Target, lysozyme: MSKPMRYLVIHCTATKAGREVTSEEIRRWHTAPKSKGGRGWKQVGYTDLFHLDGSVERLVGNNEDAQVDPWEITNGAAGYNSISRHIVYAGGLDAQGNPADTRTEAQKTALKRYVQDFNRRFPAIRIVGHHQLNPGKACPSFDVRAWLSSFGIKQ

Starting design, an 84-residue minibinder: MSALFALLPPDDQAFVRRMQQEVQAAKKHDGNAAYFAMRKVYKKIRKAIKGNPLLKAVFDEILRHIRKHPALGDAIDDEEAEEN

Predicted starting complex, target first:
Amino acid sequence: MSKPMRYLVIHCTATKAGREVTSEEIRRWHTAPKSKGGRGWKQVGYTDLFHLDGSVERLVGNNEDAQVDPWEITNGAAGYNSISRHIVYAGGLDAQGNPADTRTEAQKTALKRYVQDFNRRFPAIRIVGHHQLNPGKACPSFDVRAWLSSFGIKQ
Amino acid sequence: MSALFALLPPDDQAFVRRMQQEVQAAKKHDGNAAYFAMRKVYKKIRKAIKGNPLLKAVFDEILRHIRKHPALGDAIDDEEAEEN
């Protein structure tokens, strides 16, 4: 049974600045069995992956409406997955492994375009960072509210 | 949290120091590697703090900022969830 979408949630992969992440890596990390070094999930955590060069790769099918169908659900934030779309950028850690805004300029441009288009299509759906749904977490390693405000999107 | 740490027996103090080193080593990884490295460290911590409330309190303080980390925090959360 589909549910009205409430959130577009922004995540980071928790990888170091300059380290590219492939869709194959994300699928393996999330869905491979624990015996083979994966998390054993039934589905990846994210719908769209933002590569270092700003290209956006769809990981899980989506019919682009304001409902979350069961086949669209991704495993990005426990308790919120049936009412959210999750998007992720490769990055989120500095060279010392600390949370940091590692977005490349190309990633910033691609993310801004994505969220501006999303907000125009679905003005009632809130755009948030993972840290706003799971207080105490640094993900996505930048202040999403402040970022959105800088180009006129109210959460 | 030096006050609570100072109250630990010497063997527990040594254990805390070893686990802090292992947490820093896990932090040098990223992504999935950091996650699983921390899962292994936290398993040792969870075993050691069973029935030892002072040691638990010391680790609760030490791990507070680690819980914010996008990979290491998830590792801790998932280990705690599987305990139940």
């Amino acid at each position: 049974m589909s549910k009205p979408m409430r959130y577009l949630v922004i995540h980071c992969t928790a990888t170091k600045a300059g380290r590219e992440v492939t869709s194959e890596e994300i699928r393996r990390w999330h869905t491979a069995p624990k015996s083979k070094g994966g998390r054993g999930w039934k589905q990846v955590g994210y719908t769209d992956l933002f590569h270092l060069d700003g290209s956006v790769e769809r990981l899980v099918g989506n019919n682009e409406d304001a409902q979350v169908d069961p086949w669209e659900i991704t495993n990005g934030a426990a308790g919120y997955n049936s009412i959210s779309r999750h998007i992720v950028y490769a990055g989120g850690l500095d060279a010392q492994g600390n949370p940091a805004d590692t977005r490349t300029e190309a990633q910033k441009t691609a993310l801004k375009r994505y969220v501006q288009d999303f907000n125009r299509r679905f003005p009632a759906i809130r755009i948030v960072g993972h840290h706003q749904l799971n207080p105490g977490k640094a993900c996505p390693s930048f202040d999403v509210r402040a970022w959105l405000s800088s180009f006129g999107i109210k959460q | 949290m030096s006050a609570l740490f100072a109250l630990l027996p010497p063997d527990d103090q040594a254990f805390v120091r070893r686990m802090q080193q292992e947490v820093q080593a896990a932090k040098k990884h990223d992504g999935n590697a950091a996650y699983f490295a921390m899962r292994k460290v936290y398993k040792k911590i969870r075993k050691a703090i069973k029935g030892n409330p002072l040691l638990k309190a010391v680790f609760d303080e030490i791990l507070r900022h680690i819980r914010k980390h996008p990979a290491l925090g998830d590792a801790i959360d998932d280990e705690e969830a599987e305990e139940n």

This lysozyme is an enzyme that breaks down bacterial cell walls. The structures and the effects on binding described here are all computed, not measured, and they may be wrong.

The binder meets the target mostly at loops. Target C12, A14, L93, P99 and C139 offer a largely nonpolar patch, and binder P70 sits against most of it. Around this patch the target is strongly basic, with K16, R19, K34, R39 and K137 all within reach. The binder brings acids to several of them: D30 forms a salt bridge with target R19, D74 and D77 with target K137, and E82 with target K34.

Between these charges lies a stretch of target W29, G37, G38 and R39, covered by binder helix 3 through N32, Y35 and F36. At the other end, binder K27 hydrogen-bonds to target N98, and H69 to the backbone of target G97. Binder G31, in the loop before helix 3, pairs backbone to backbone with target A14.

Each variant below is built on the template, the best design so far, and is compared with it.

## K28→Q / D77→E

This variant changes K28 in helix 2 and D77 in helix 5. Together the edits are expected to make little difference, so the template stays as it is. K28 touches target K16 through its own backbone, and Q28 keeps that hydrogen bond. At 77, E holds the same salt bridge with target K137 that D did. The likely reason for the flat result is that neither edit removes a contact: one bond does not depend on the side chain, and the other needs only a negative charge.

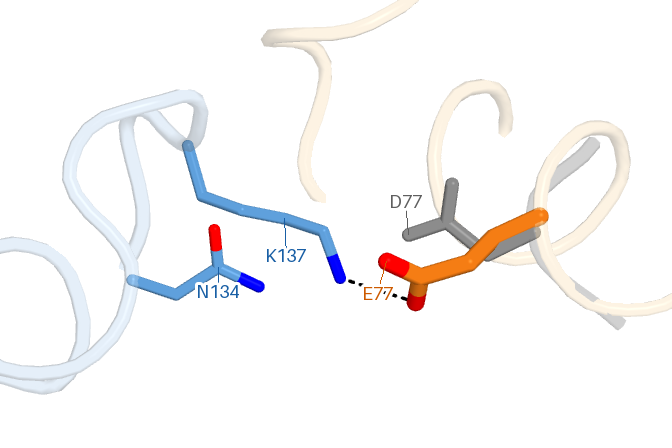
D77→E beside target N134 and K137, with the old side chain in gray, the new one in orange and the target's residues in blue. These views use one predicted model apiece and draw its polar contacts as dashes; a bond that most other predictions lack is treated as absent in the text.

## K68→I

K68, at the end of helix 4, becomes isoleucine, an edit that is expected to hurt. The template is kept. K68 packs against target G136 and pairs backbone to backbone with target A138. I68 keeps the pairing with A138 and adds one with G136, but the packing on G136 is gone. Farther away, binder D30 loses its salt bridge with target R19. That lost charge pair may account for part of the drop, though the contacts at 68 itself do not explain it.

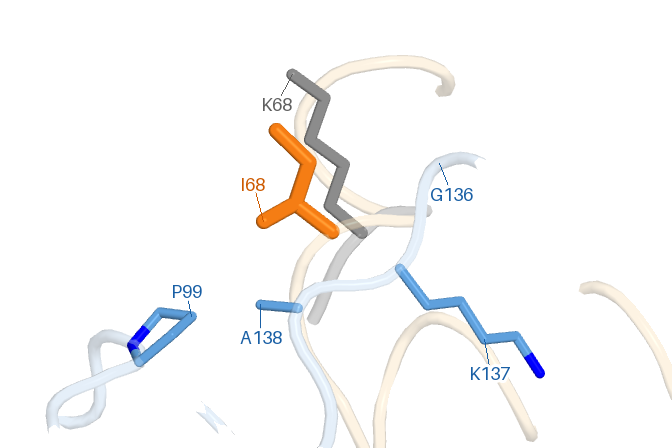
K68→I near target P99, G136, K137 and A138.

## G31→N

Here the loop glycine that pairs with target A14 gains a polar side chain. The variant is expected to hurt, and the template does not change. N31 keeps the backbone pairing, hydrogen-bonds to the backbone of target T13 and packs on target W29. Binder D30 and D74 also pick up salt bridges with target K16 and R39. Against that, D30 no longer packs on target K16, K68 loses target G136, and P70 loses target C12. A plausible reading is that a larger side chain at 31 disturbs its neighbors more than its new contacts repay.

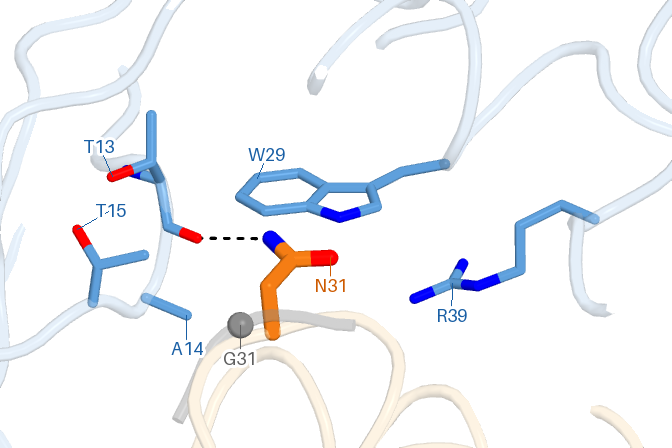
G31→N among target T13, A14, T15, W29 and R39.

## K27→I

K27 in helix 2 gives up its charge for a branched nonpolar side chain. This is expected to hurt, so the template carries on unchanged. K27 packs on target G97 and N98 and hydrogen-bonds to N98. I27 still rests on G97 but loses N98 entirely. Isoleucine's side chain cannot hydrogen-bond, which probably matters beside a polar asparagine.

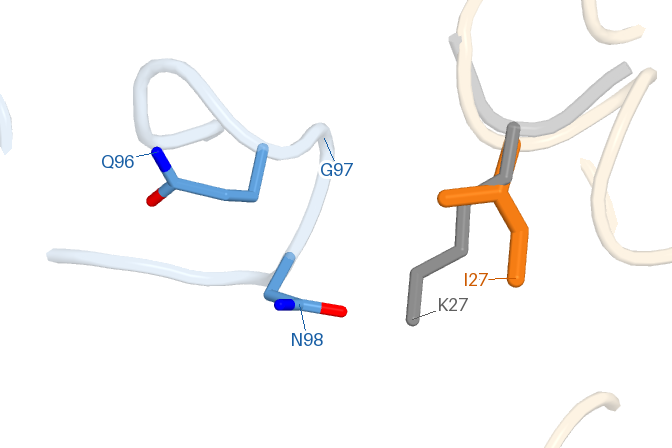
K27→I facing target Q96, G97 and N98.

## R67→E / P70→L

One edit reverses the charge at the end of helix 4, and the other replaces the proline on the nonpolar patch. The pair is expected to hurt badly, and the template stands. R67 only grazes target G136 and K137, while P70 packs on target C12, A14, L93 and C139. With both edits in place, the modelling no longer settles on a reliable placement of the binder, so there are no new contacts to read. This variant alone cannot say which edit is responsible.

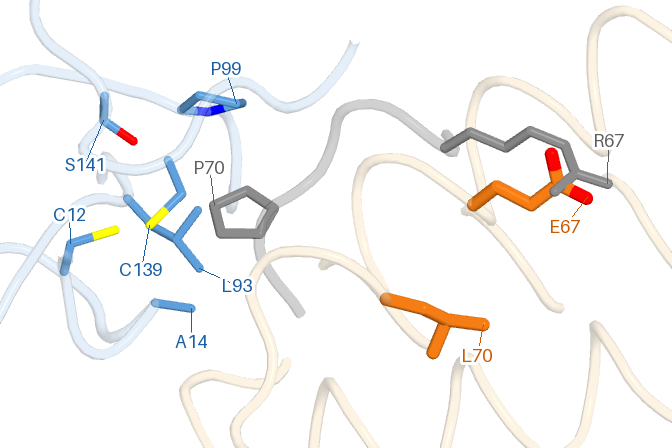
P70→L and R67→E laid onto the earlier design's pose, with target C12, A14, L93, P99, C139 and S141.

## R67→A

Position 67 is now edited alone, with arginine cut back to alanine. The result is expected to be about even with the template, which is retained. Both R67 and A67 sit at the margin of target G136 and K137 with only slight contact. The long charged side chain was probably contributing little here, which would explain why trimming it costs little.

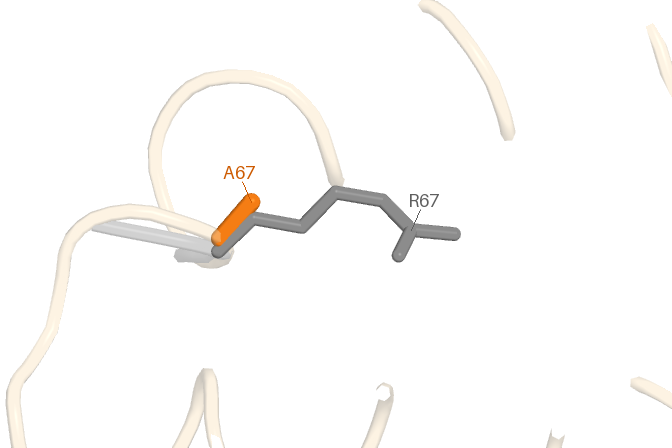
R67→A, where no target residue is close enough to be drawn.

## D74→E

This edit lengthens an acid in helix 5 and keeps its charge. It is expected to help, and E74 becomes part of the template. D74 forms a salt bridge with target K137, whereas E74 forms one with target R39. Binder D77 still pairs with K137, so the two acids now serve two different basic residues, which may be the source of the gain. The backbone of binder R67 also picks up a hydrogen bond to target K137.

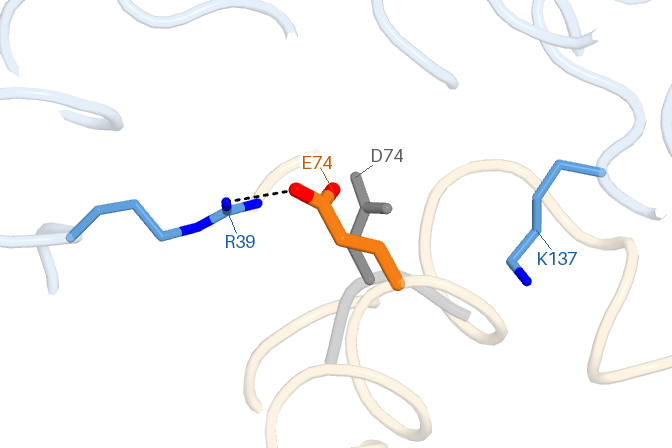
D74→E between target R39 and K137.

## P70→M

In the new template P70 packs on target P99 as well as C12, A14, L93 and C139. Replacing it with methionine is expected to hurt badly, and the edit is dropped. M70 keeps all five of those contacts and adds target G92 and A138. Elsewhere, binder F36 loses its packing on target R39, the backbone of R67 loses its bond to target K137, and binder R39 comes close to the like charge of target K34. More contacts at 70 clearly do not mean a better prediction. Methionine is larger than proline and may fit this patch less well.

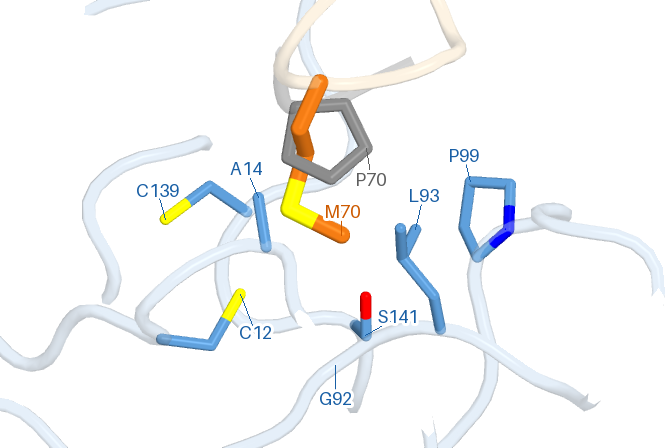
P70→M against target C12, A14, G92, L93, P99, C139 and S141.

## N32→Y / F36→M

Two neighbors on helix 3 change: N32 gains an aromatic ring and F36 loses one. The variant is expected to hurt, leaving the template in place. N32 packs on target W29 and hydrogen-bonds to target R39 and to the backbone of G37. Y32 spreads over W29, G37, G38 and R39, and bonds to the backbones of G37 and R39. M36 keeps only G37, where F36 also covered G38 and R39. Binder Y35 and D78 gain contacts with target R39, but the backbone bond from R67 to target K137 is lost. The contacts pull both ways, and the two edits cannot be separated.

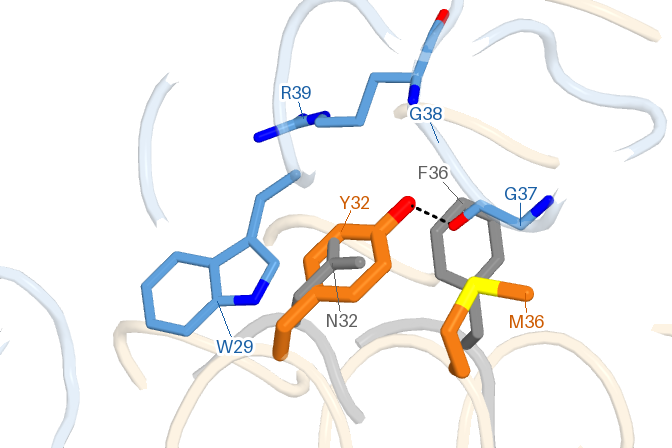
N32→Y and F36→M over target W29, G37, G38 and R39.

## D30→A

The loop acid D30 is cut back to a small nonpolar residue. This is expected to hurt badly, so the template keeps its aspartate. D30 packs on target T15 and K16, hydrogen-bonds to the backbone of K16 and forms a salt bridge with R19. A30 retains only some packing on K16. Losing a negative charge between two basic target residues is the likely cause, and a new backbone bond from binder G73 to target K137 does not make up for it.

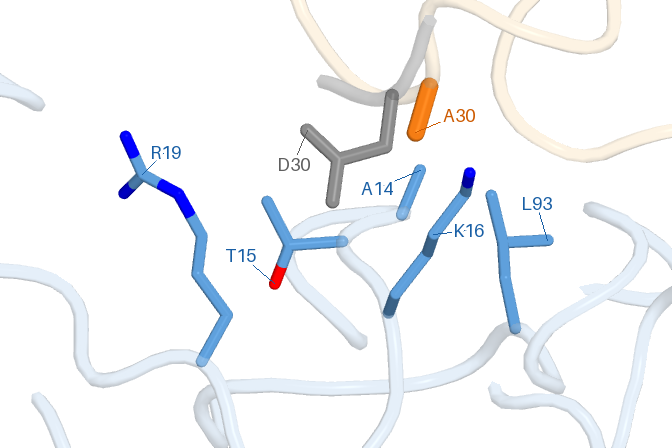
D30→A near target A14, T15, K16, R19 and L93.

## K28→D / D30→E

This variant gives helix 2 an acid at 28 and lengthens the one at 30. It is expected to hurt, and neither edit is carried forward. D28 keeps the backbone hydrogen bond to target K16. E30 holds every contact D30 had and also packs on target R19. The one recorded loss is the backbone bond from binder R67 to target K137. The contacts do not really explain the result, and either edit could be behind it.

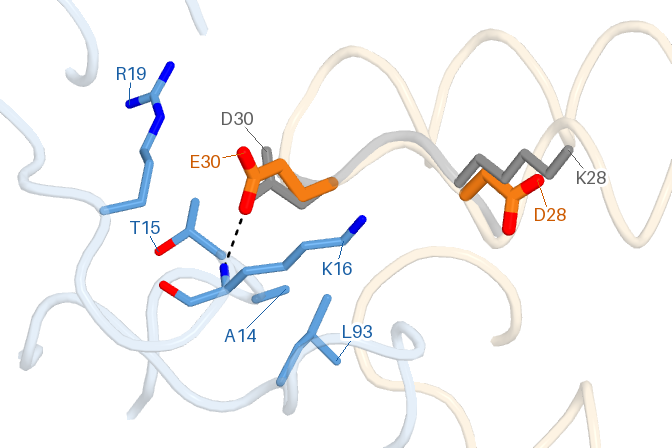
D30→E and K28→D near target A14, T15, K16, R19 and L93.

## N32→L / Y35→W

Helix 3 changes again, with a nonpolar side chain at 32 and a larger aromatic at 35. Together these are expected to hurt, and the template remains. L32 still packs on target W29 but loses the hydrogen bonds to target R39 and the backbone of G37. W35 packs on target R39 just as Y35 did. Binder F36 loses its hold on target G37, G38 and R39, while E74 and D78 gain salt bridges with target K137 and R39. The loss of polar contacts at 32 is a reasonable suspect, though not an isolated one.

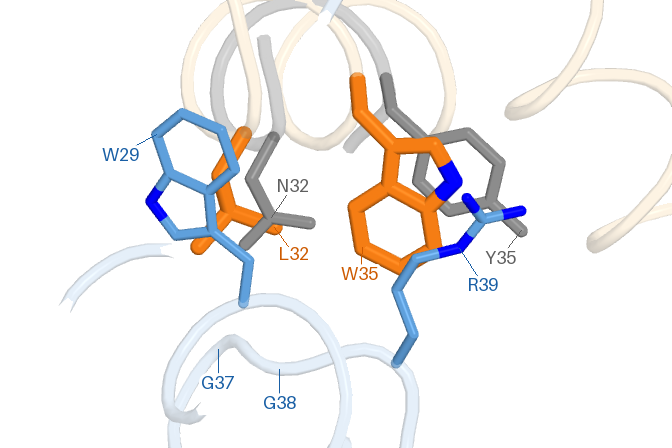
N32→L and Y35→W beside target W29, G37, G38 and R39.

## P70→I

Isoleucine takes the place of the proline on the nonpolar patch. The edit is expected to hurt badly, and P70 stays in the template. I70 still packs on target C12, A14 and C139 and adds A138, but it no longer reaches L93 or P99. The backbone bond from R67 to target K137 goes too. Isoleucine is nonpolar like proline, so polarity is not the problem; its greater bulk may be.

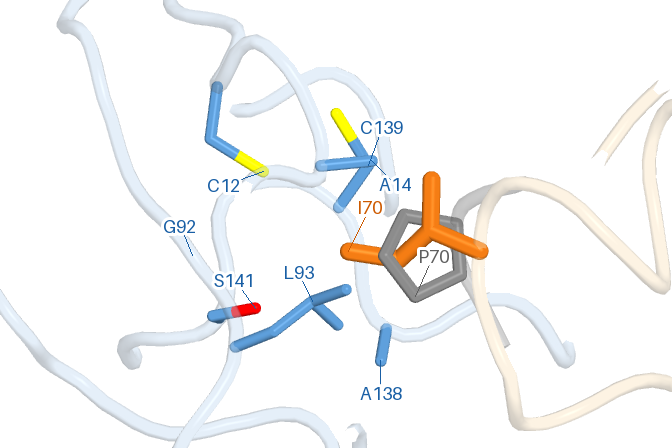
P70→I with target C12, A14, G92, L93, A138, C139 and S141.

## G31→A

G31 gains the smallest possible side chain, a single methyl group. Even so, the variant is expected to hurt, and the glycine is kept. A31 packs on target A14, but the backbone pairing with A14 disappears. Binder R67 loses its backbone bond to target K137, and binder R39 moves close to target K34, which carries the same charge. The added bulk, small as it is, may be enough to spoil the close approach of the two backbones.

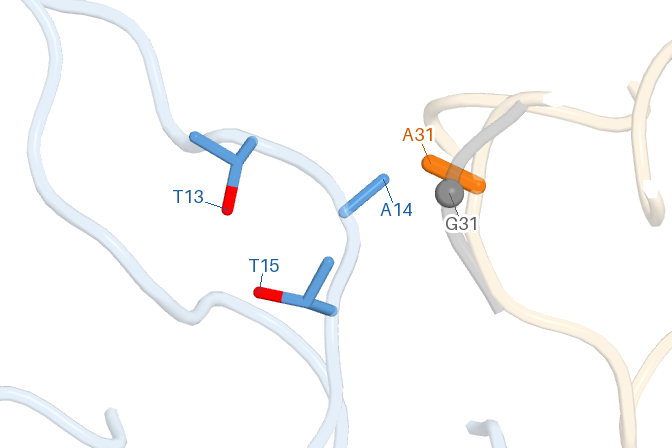
G31→A against target T13, A14 and T15.

## A71→I / D77→S

Both edits fall in helix 5: A71 becomes larger and nonpolar, and D77 loses its charge. The variant is expected to land level with the template, which goes forward unchanged. A71 only brushes target A14, while I71 packs on it. S77 has no lasting contact, so the salt bridge with target K137 is gone. Binder H69 gains target P99, while N32 loses its bond to target R39 and the backbone of R67 its bond to K137. The new nonpolar contact may offset the lost charge pair, but the two effects are not separated here.

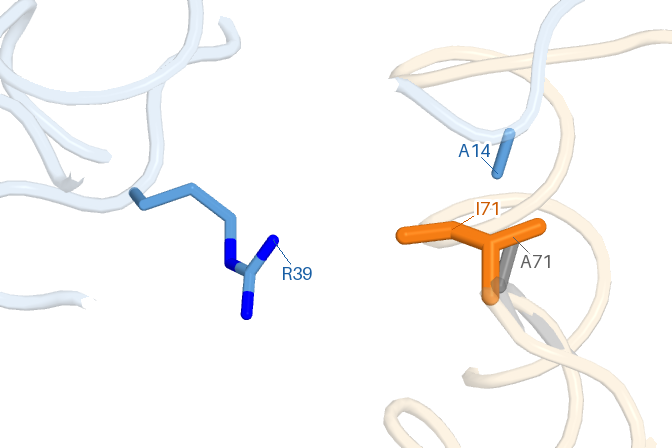
A71→I near target A14 and R39.

## P70→L

Leucine is now tried at 70 with nothing else altered. It is expected to hurt badly, and the template keeps its proline. P70 packs on target C12, A14, L93, P99 and C139; with L70, the modelling again fails to place the binder reliably. So this edit is enough to upset the prediction without any change at 67. As with the other replacements at this position, the side chain is larger than proline, which may be the difficulty.

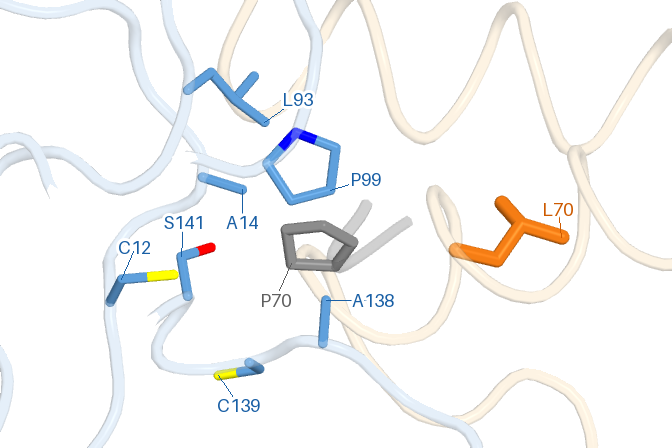
P70→L laid onto the earlier design's pose, with target C12, A14, L93, P99, A138, C139 and S141.

## Y35→F / A71→N

Y35 loses its hydroxyl group, and A71 becomes polar. This variant is expected to hurt badly, so the template holds. F35 still packs on target R39, and N71 gains a hydrogen bond to the backbone of target A14. Binder D78 also finds target K34. On the other side, P70 loses target C12, N32 loses its bond to target R39, and R67 loses its backbone bond to K137. The last two losses also appear with A71→I/D77→S, which came out level, so they do not explain a drop this large.

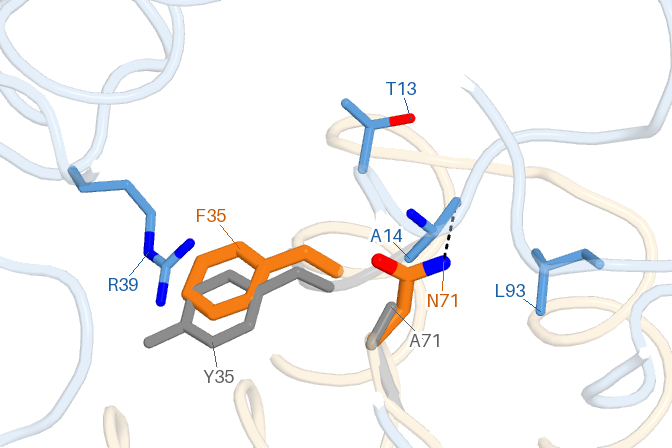
A71→N and Y35→F with target T13, A14, R39 and L93.

## F36→Q / H65→N

The aromatic residue on helix 3 becomes a polar one, and H65 in helix 4 becomes asparagine. The pair is expected to help, and both edits enter the template. F36 packs on target G37, G38 and R39. Q36 gives up that packing and hydrogen-bonds to the backbone of G37. Position 65 has no steady target contact before or after. The backbone of binder G73 also gains a hydrogen bond to target K137. A polar side chain may suit the exposed backbone at G37 better than a ring does, but H65→N was never tested apart.

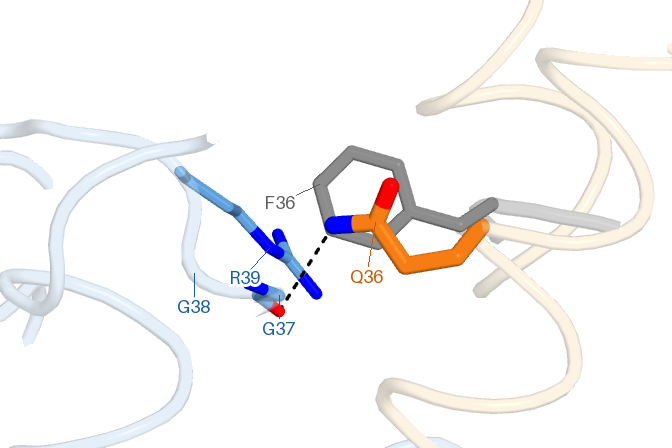
F36→Q over target G37, G38 and R39.

The template after this variant is the best design overall. It differs from the starting design by D74→E, F36→Q and H65→N, and it is expected to bind better than that design.

Final design: MSALFALLPPDDQAFVRRMQQEVQAAKKHDGNAAYQAMRKVYKKIRKAIKGNPLLKAVFDEILRNIRKHPALGEAIDDEEAEEN

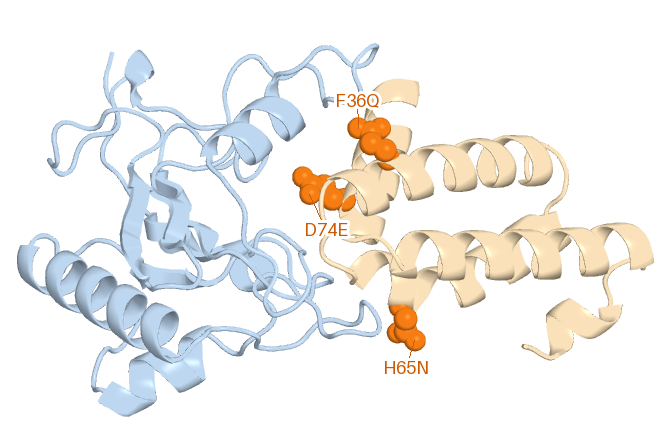
The whole final complex, with the target in pale blue, the binder in pale orange and the side chains that differ from the start as orange spheres.

## What this target wants from a binder

The predictions favor a compact proline at binder position 70, against target C12, A14, L93, P99 and C139. Leucine, isoleucine and methionine are all expected to hurt badly there, even when they keep or add contacts. Position 31 favors glycine, since both alanine and asparagine are predicted to be worse beside target A14.

The basic rim calls for acids. D30, between target K16 and R19, matters most in these predictions: removing its charge is expected to hurt badly, and lengthening it to glutamate did not help in the one pairing tried. At 74, glutamate is favored over aspartate, with a salt bridge to target R39. Position 77 looks more forgiving, though it was only ever changed alongside another residue.

Near target N98, a side chain that can hydrogen-bond, such as K27, is preferred to a nonpolar one. Lysine is also favored over isoleucine at 68, for reasons the contacts leave unclear. Along target W29, G37 and R39, the predictions lean toward polar side chains: asparagine at 32 and glutamine at 36. That lesson is tentative, because every edit at those positions came with a second one. Tyrosine at 35 is best left alone for the same reason: both variants that changed it did worse, but neither isolates it.

What to avoid is bulk at 31 and 70, loss of charge at 30, and judging an edit by how many contacts it adds.